An antibody Fv against the sulfur carrier protein ThiS

The only histidine in ThiS, a sulfur carrier protein from Bacillota, sits on a strand within the binding site. The site also includes aromatic, hydrophobic and charged side chains and a glycine-rich tail.

Target sequence: MVVEVRLYATLRRYTPTRPNGVITVEVPAGITVLDLVKKIEVDPTEIHLIMINGIGCELEKIICDGDRVGLFPPVGGG

Starting Fv: VH: EVKLQESGPSLVKPSQTLSLTCSVTGDSVDDDLWSWIRQFPGNRLEYMGFVFDEDDNYYNPSLKSRISITRDTSKNQYYLDLNSVTTEDTAVYYCANLFTAYWGQGTTVTVSS VL: DIELTQSPATLSVTPGNSVSISCRASQSLQNSYGRQYLFWYQQKSHESPRLLIKYANELVSGIPSRFSGSGSGTDFTLSINSVETEDLAVYFCQQQRRVPFTFGGGTKLEIK

In silico complex, binder last:
Amino acid sequence: MVVEVRLYATLRRYTPTRPNGVITVEVPAGITVLDLVKKIEVDPTEIHLIMINGIGCELEKIICDGDRVGLFPPVGGG
Amino acid sequence: EVKLQESGPSLVKPSQTLSLTCSVTGDSVDDDLWSWIRQFPGNRLEYMGFVFDEDDNYYNPSLKSRISITRDTSKNQYYLDLNSVTTEDTAVYYCANLFTAYWGQGTTVTVSS
Amino acid sequence: DIELTQSPATLSVTPGNSVSISCRASQSLQNSYGRQYLFWYQQKSHESPRLLIKYANELVSGIPSRFSGSGSGTDFTLSINSVETEDLAVYFCQQQRRVPFTFGGGTKLEIK
């Protein structure tokens, strides 16, 4: 199955060839957000917020074909 | 540095649409998670929602279909539209950047007949 | 929604004394890695909120070291050691564990 992943702010460093941080990932059916995060080699401890199709979720959420997954880093706070 | 500035009417009549603009200097709207937060009389804070790409927004379910948050990257602005307002929507409205924890100075909106 | 309950609603303190503010969450704010999604804000009169503490116990750069945070799971504390007159404000906890993000009801600190 295919999912779109959008990496925000400092997480974009994980996709240096994609400056907008948007990648398409082919994955087996039935995987979790955590499995996806590991496949794209993002450190899960660097993720503050996860959104799928505009709905907040957990690392354990099972992903569906065609999902849009937004990954947001920790609050920096000045 | 990031600077956020709210603008819009200070008085809105019941049943009308409240429309606010947040103007951002220093950073692009494309790079951040841009939020609206309001503070009622008596200090209670409510997270209203944010915009995070061209087609995706998050809205607090308490506001249901009354809320719309949109952006215009060419102007480096984002907007709040709140439909069908009542006196209970009287509040100070803040725009805020979630990643850097910057807040605008706030704009007071009174809903009154 | 995750409800945050702050106590007390109001504190009155003589400068130089210490205070603690409690925030209790209706659900755990801890993720599977032990990170606590609890944040503390200060709001002075006629100002927007200012972040003091991120992730329960991480002091934000530029915030005086007399401020500290502690707690985990559902129970959290903001501590101010040796309160100064400039600390007159309302203090809010906020959770970012689950959307919608929610705030506590606030604790007003009065200096006397």
């Amino acid at each position: 199955m295919v999912v779109e992943v959008r990496l925000y702010a400092t997480l974009r460093r994980y996709t240096p060839t994609r400056p907008n941080g948007v990648i398409t990932v082919e994955v087996p059916a039935g995987i979790t957000v955590l499995d996806l995060v590991k496949k794209i080699e993002v450190d899960p401890t660097e993720i503050h917020l996860i959104m799928i199709n505009g709905i907040g979720c957990e690392l354990e959420k099972i992903i569906c074909d065609g999902d849009r997954v937004g990954l947001f880093p920790p609050v920096g706070g000045g | 540095e990031v600077k956020l500035q709210e603008s819009g009417p200070s008085l809105v009549k019941p049943s009308q649409t409240l429309s606010l603009t947040c103007s951002v200097t220093g950073d692009s709207v494309d790079d951040d998670l841009w939020s609206w937060i309001r503070q009622f009389p008596g200090n209670r804070l409510e997270y209203m929602g944010f915009v995070f790409d061209e087609d995706d927004n998050y809205y607090n379910p308490s506001l249901k279909s009354r809320i719309s948050i949109t952006r215009d990257t060419s102007k480096n602005q984002y907007y709040l539209d709140l439909n069908s307002v009542t006196t209970e929507d009287t509040a100070v409205y803040y725009c805020a950047n979630l990643f850097t924890a910057y807040w605008g100075q706030g704009t007071t909106v009174t809903v009154s007949s | 929604d995750i409800e945050l309950t702050q106590s007390p609603a109001t504190l009155s303190v003589t400068p130089g004394n210490s205070v603690s503010i409690s925030c209790r969450a209706s659900q755990s704010l801890q993720n599977s890695y032990g990170r606590q999604y609890l944040f503390w804000y200060q709001q002075k009169s006629h100002e927007s909120p200012r972040l003091l503490i991120k992730y329960a116990n991480e002091l934000v750069s530029g915030i005086p070291s007399r401020f500290s945070g502690s707690g985990s799971g559902t129970d959290f504390t903001l501590s101010i050691n040796s309160v100064e007159t400039e600390d007159l404000a309302v203090y809010f906890c906020q959770q970012q564990r689950r959307v919608p993000f929610t705030f506590g009801g606030g604790t007003k600190l009065e200096i006397k």

None of these binders has been made or tested, and all structures and outcomes are computed. Numbering is sequential along each chain, and binder residues are marked heavy or light.

At the start, the light chain surrounds the target's His48 and reaches Glu58 and the tail. The heavy chain covers the target's Tyr8, Met51 and Phe72 and forms salt bridges with Arg6, Arg12 and Arg68. Each variant is built on the running best and compared with it.

The first variant is heavy Asp55Gln in CDR-H2, with no expected effect on affinity. The aspartate only grazes target Arg68 and the glutamine makes no lasting contact, so the negative charge here seems dispensable. The starting design stays.

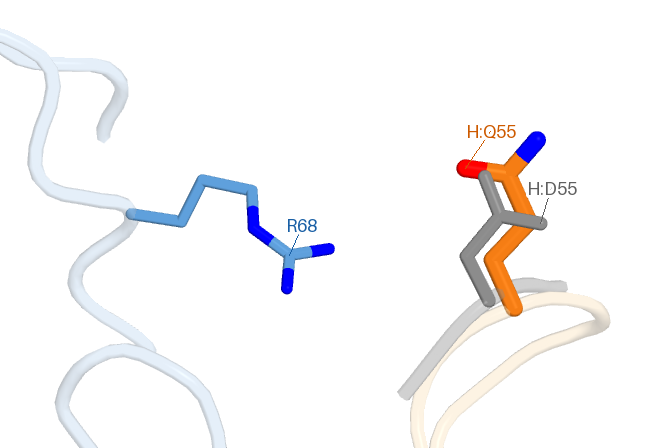
Heavy Asp55Gln beside target Arg68, with the old side chain gray, the new one orange and target residues blue. Here and below, any dashes link polar atoms that lie close in one sampled model; only those that persist from model to model count as bonds in the text.

With heavy Asp53Asn, also in CDR-H2, the modelled interface is likely as good as that of the running best. A salt bridge to target Arg6 gives way to a hydrogen bond with Tyr8, and light Tyr55 loses its bond to the target's Val75 backbone. The gain may offset the losses, and the mutation is not kept.

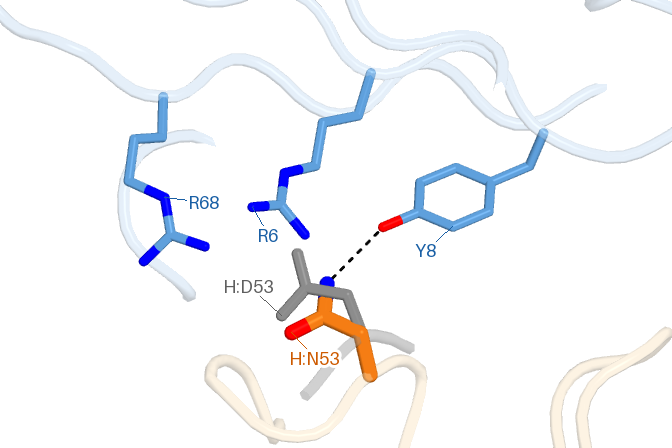
Heavy Asp53Asn with target Arg6, Tyr8 and Arg68.

Modelling heavy Asp56Ser with heavy Asn57Tyr suggests poorer binding. Serine cannot replace the salt bridge to target Arg68, and tyrosine adds bulk where asparagine just brushed target Gly54. No reliable pose emerges to show which matters, and both are dropped.

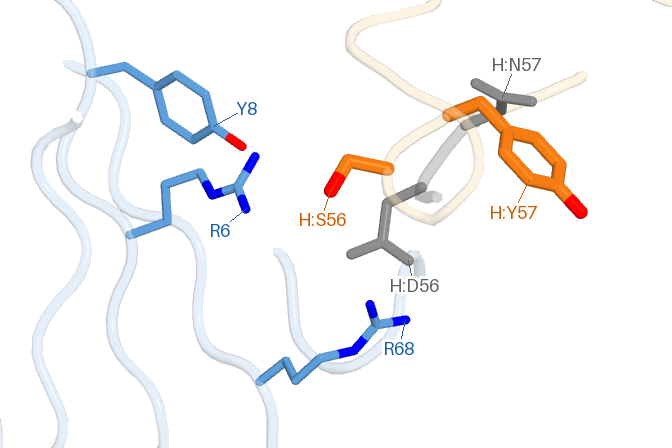
Heavy Asp56Ser and Asn57Tyr with target Arg6, Tyr8 and Arg68.

Under heavy Phe99Ser in CDR-H3, predicted affinity goes down. The phenylalanine rests against target Phe72, and a small polar side chain probably leaves that hydrophobic surface uncovered, although the new pose is uncertain. Heavy Phe99 stays.

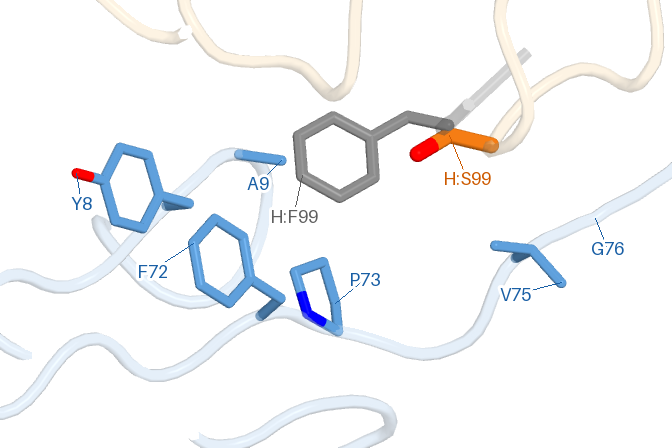
Heavy Phe99Ser with target Tyr8, Phe72 and Val75.

The expected effect of heavy Phe99Asp with light Arg98Lys is detrimental, and neither is kept. The ring against target Phe72 becomes a charge, while the CDR-L3 arginine paired with target Glu58 becomes a shorter cation. The model cannot place this variant confidently, but the serine result suggests that losing the ring could be enough.

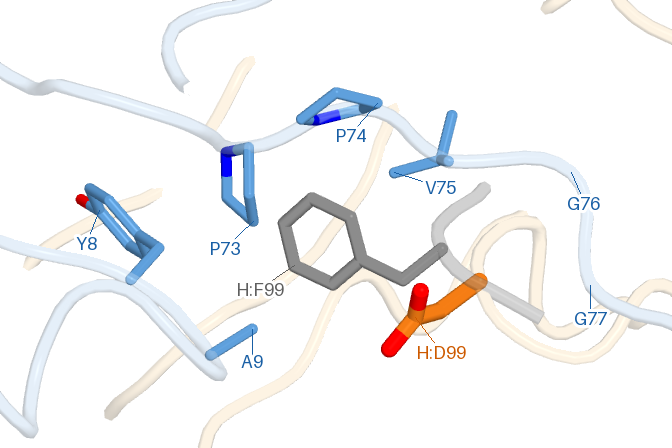
Heavy Phe99Asp with target Tyr8, Pro74 and Val75.

Heavy Asp56Asn with light Gln96Asp gives a modelled interface likely worse than that of the running best. The first removes the charge paired with target Arg68. The second shortens and charges a CDR-L3 side chain that touches and hydrogen bonds to target His48. Either could be responsible, the pose is unresolved, and both are discarded.

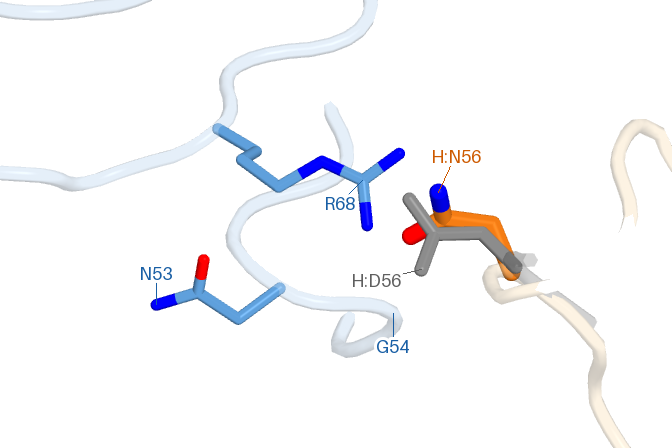
Heavy Asp56Asn with target Asn53, Gly54 and Arg68.

Calculations on heavy Phe52Tyr in CDR-H2 suggest better binding. The ring still lies against target Tyr8 and Phe72, now also touches Met51, and gains hydrogen bonds to the Gly54 backbone and, through its own backbone, to Tyr8. Light Lys54 adds a bond to the target's Val75 backbone. The hydroxyl plausibly anchors the ring at the polar edge of a hydrophobic patch. This becomes the running best.

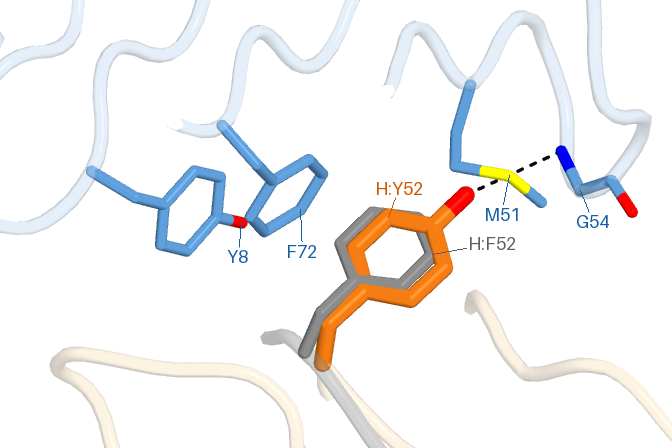
Heavy Phe52Tyr with target Tyr8, Met51, Gly54 and Phe72.

Under heavy Leu33Phe in CDR-H1 and light Tyr37Asn in CDR-L1, predicted affinity falls sharply. The larger ring may crowd target Phe72, and the short asparagine may not reach target His48 and the Ile47 backbone as tyrosine did. With no dependable pose these remain guesses, and the pair is dropped.

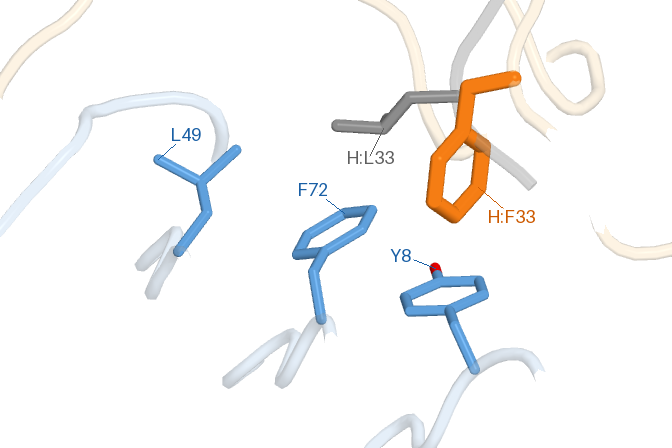
Heavy Leu33Phe with target Tyr8, Leu49 and Phe72.

No effect on affinity is expected from light Gln96Glu. Glutamate has nearly the shape of glutamine and keeps both the packing and the hydrogen bond with target His48, so the charge appears tolerated. Heavy Phe99 shifts from that histidine toward target Ala9, Pro73 and Gly77. The running best is unchanged.

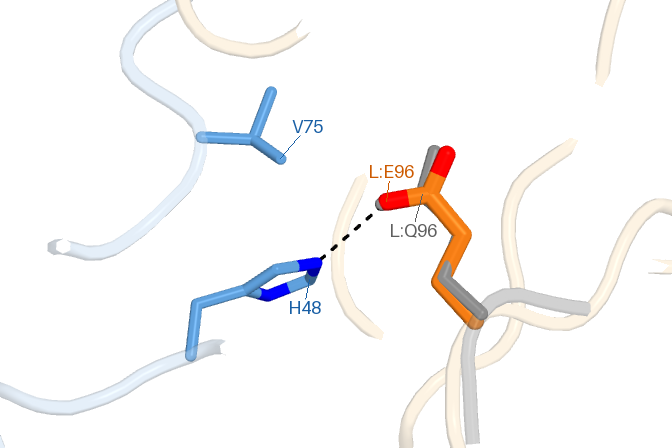
Light Gln96Glu with target His48 and Val75.

For heavy Tyr52His with heavy Asp55Lys, the modelled interface is likely worse than that of the running best. Histidine keeps contact with target Tyr8 and Phe72 but loses Met51 and the Gly54 bond. Lysine, like aspartate, hardly meets target Arg68. The smaller ring is the likelier cause, though it is not isolated, and neither mutation is kept.

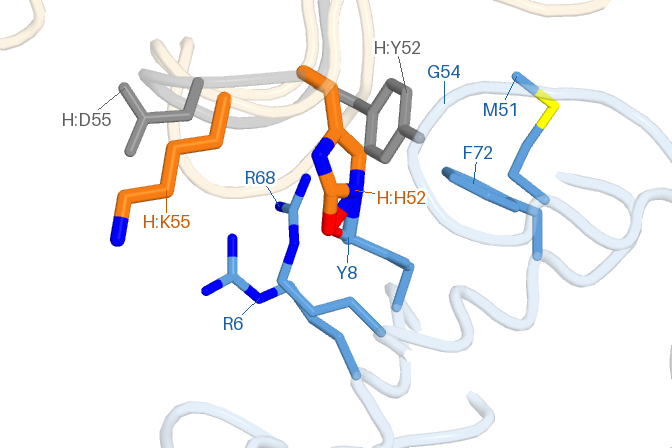
Heavy Tyr52His and Asp55Lys with target Tyr8, Met51, Gly54, Arg68 and Phe72.

Modelling light Tyr37Ile suggests unchanged binding. Isoleucine loses the bond to the target's Ile47 backbone and only skims His48, while light Arg35 lets go of the target's Thr45 backbone. New heavy-chain packing on target Arg6, Tyr8 and Val75 may compensate. The tyrosine seems replaceable but stays for now.

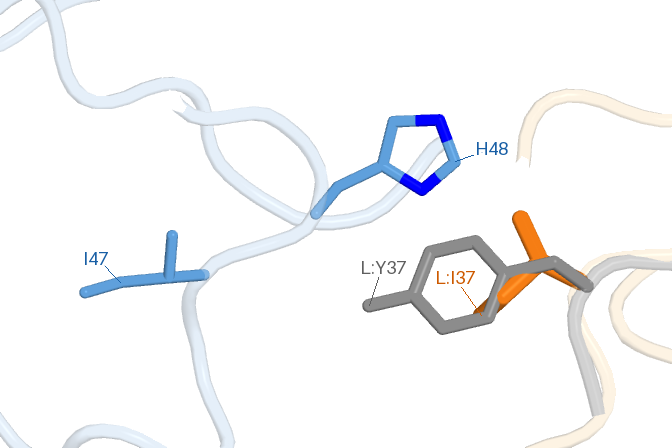
Light Tyr37Ile with target Ile47 and His48.

Under heavy Tyr58Leu and light Arg97Ile, predicted affinity goes down. Leucine in CDR-H2 still lies against target Met51, but isoleucine in CDR-L3 gives up the salt bridge to target Glu58, and light Arg98 loses its bridge too. Leaving that acid unpaired is a plausible cause, though the leucine may contribute. Both are dropped.

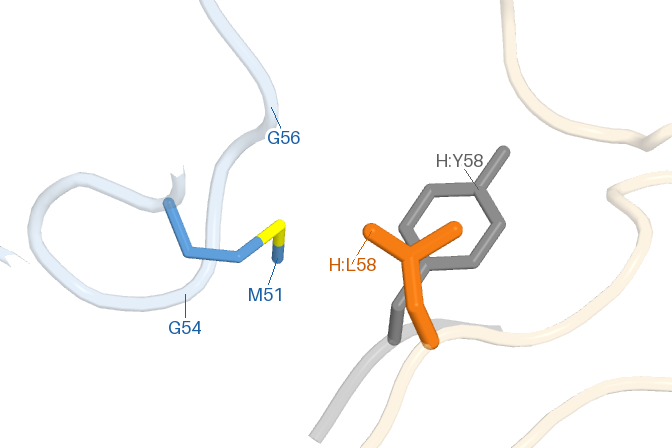
Heavy Tyr58Leu with target Met51, Gly54 and Gly56.

The expected effect of heavy Asn57Ala with light Lys in place of Tyr37 (Tyr37Lys) is beneficial. Alanine remains at the fringe of target Gly54. The long, flexible lysine lies along target His48 and bonds to its backbone instead of that of Ile47. Heavy Asp30 gains a salt bridge to target Arg6, while light Arg35 loses its Thr45 bond. Neither mutation can take sole credit, and both enter the running best.

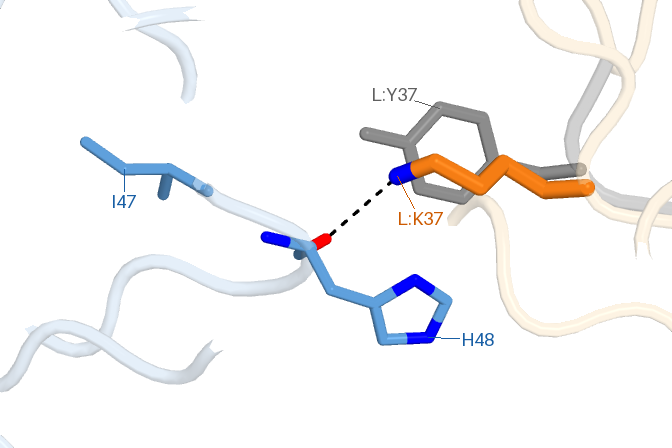
Light Tyr37Lys with target Ile47 and His48.

With heavy Leu33Asn and heavy Tyr52Phe, the modelled interface is likely far worse than that of the running best. Asparagine still touches target Phe72, but phenylalanine loses Met51 and the Gly54 bond, and heavy Asp30 releases target Arg6 and Arg12. This fits the earlier gain from the hydroxyl, although the asparagine may add to the damage. Neither is kept.

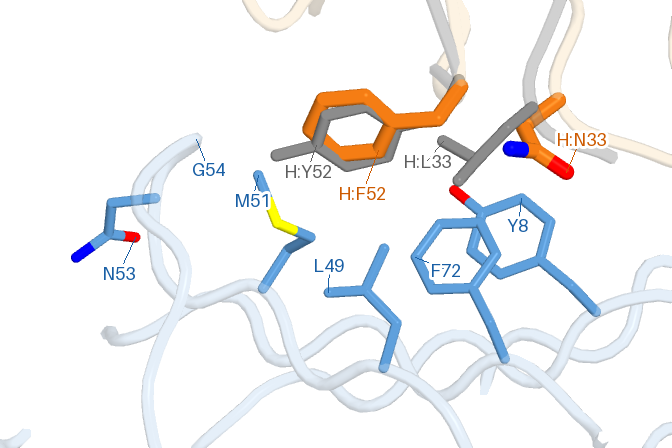
Heavy Tyr52Phe and Leu33Asn with target Tyr8, Met51, Gly54 and Phe72.

Calculations on heavy Asp56Glu with light Phe39Val suggest much poorer binding. Glutamate preserves the salt bridge to target Arg68, but valine in CDR-L1 loses the ring's packing on target His48 and Val75, and the pose shifts. The missing ring is the more obvious suspect, though the longer acid could also move the binder. Both are discarded.

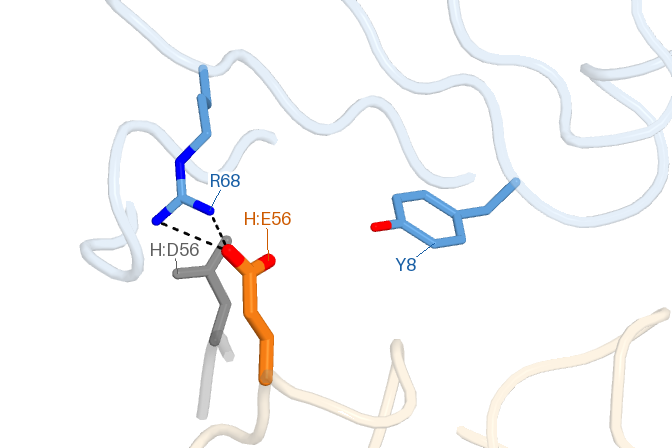
Heavy Asp56Glu with target Tyr8 and Arg68.

Under heavy Leu33Gln, predicted affinity goes up. Glutamine lies against target Phe72, as leucine did. Elsewhere, heavy Asp31, Phe50 and Phe99 gain packing on target Arg12, Leu49 and His48 respectively, while heavy Asp30 loses Arg6 and Arg12. Several of these shifts also accompanied the asparagine variant, so the contacts do not explain the gain. The mutation joins the running best.

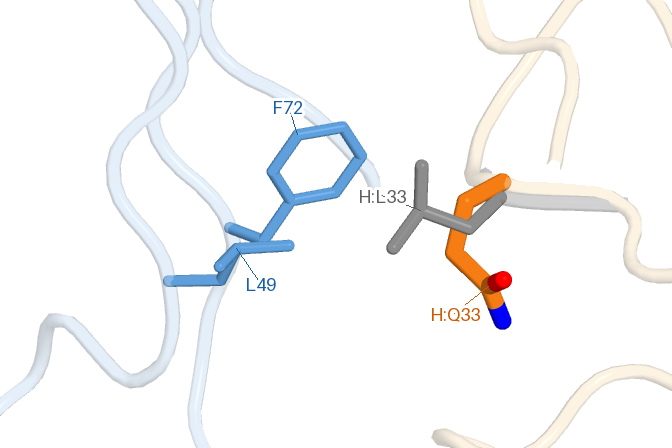
Heavy Leu33Gln with target Leu49 and Phe72.

The expected effect of heavy Tyr52Ala with heavy Asp53Ser is strongly detrimental. Alanine still touches target Tyr8 and Phe72 but loses Met51 and both hydrogen bonds. Serine offers a hydrogen bond to target Arg6 where aspartate had come to bridge both Arg6 and Arg68. Since asparagine was tolerated at heavy position 53, the lost tyrosine probably matters more. The pair is dropped.

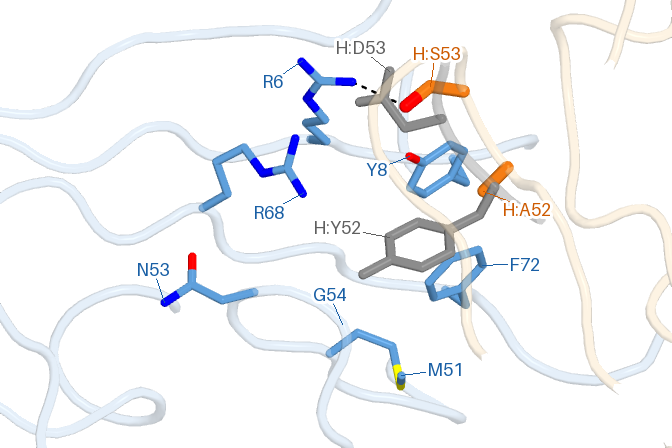
Heavy Tyr52Ala and Asp53Ser with target Arg6, Tyr8, Met51, Arg68 and Phe72.

Heavy Asp31Asn with heavy Asp55Arg gives a modelled interface likely better than that of the running best. In CDR-H1, asparagine trades the salt bridge to target Arg12 for a hydrogen bond and pairs backbone to backbone with target Ala9. Arginine reaches target Glu4 to form a salt bridge, which lysine did not, and lies against Arg68 despite their like charges. Heavy Glu54 takes over target Arg6 from heavy Asp53. The new bridge may help, but the mutations are not separated, and both are kept.

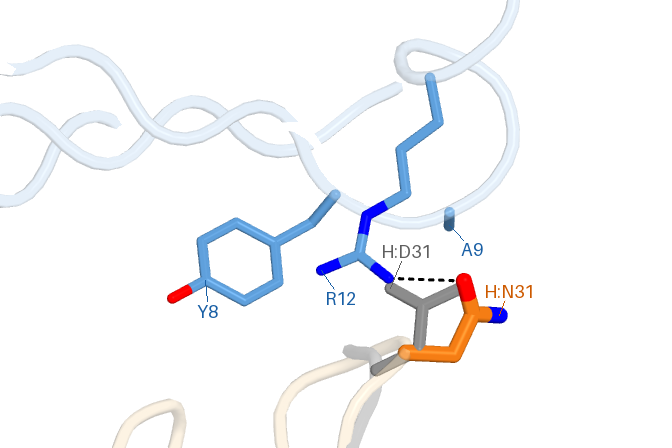
Heavy Asp31Asn with target Tyr8, Ala9 and Arg12.

This variant is the overall best, carrying heavy Asp31Asn, Leu33Gln, Phe52Tyr, Asp55Arg and Asn57Ala, and light Tyr37Lys. It is predicted to bind far better than the start, with a confidently modelled interface.

Final Fv: VH: EVKLQESGPSLVKPSQTLSLTCSVTGDSVDNDQWSWIRQFPGNRLEYMGFVYDERDAYYNPSLKSRISITRDTSKNQYYLDLNSVTTEDTAVYYCANLFTAYWGQGTTVTVSS VL: DIELTQSPATLSVTPGNSVSISCRASQSLQNSYGRQKLFWYQQKSHESPRLLIKYANELVSGIPSRFSGSGSGTDFTLSINSVETEDLAVYFCQQQRRVPFTFGGGTKLEIK

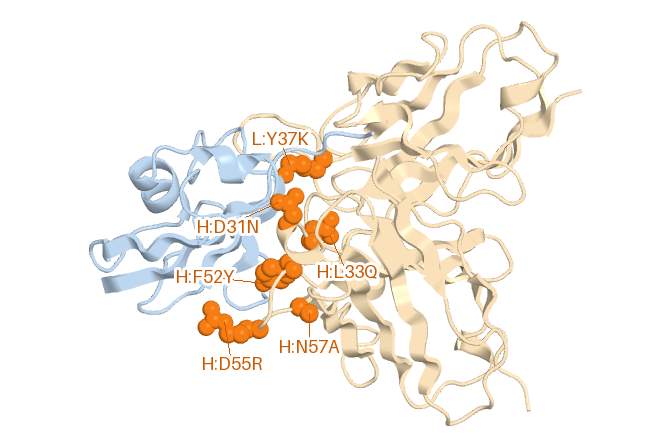
The final complex, with the target pale blue, the binder pale orange and side chains that differ from the start as orange spheres.

The predictions favor aromatic cover for the target's Tyr8, Met51 and Phe72: phenylalanine at heavy 99, and at heavy 52 a tyrosine that also bonds to the Gly54 backbone. Beside Phe72, glutamine is preferred to leucine at heavy 33. Around target His48, they favor phenylalanine at light 39 and glutamine or glutamate at light 96, while light Tyr55 and Lys54 hold the tail. Light 37 accepts several side chains, with lysine in the best design.

At the charged edges, the favored designs keep light Arg97 and Arg98 at target Glu58 and an acid at heavy 56 for target Arg68. The best adds heavy Arg55 for target Glu4 and heavy Asn31 for target Arg12, though evidence for all these charge preferences comes from paired mutations. The predictions argue most clearly against shrinking heavy Phe99 or removing the hydroxyl of heavy Tyr52, and more tentatively against shrinking light Phe39 or leaving target Glu58 and Arg68 without partners.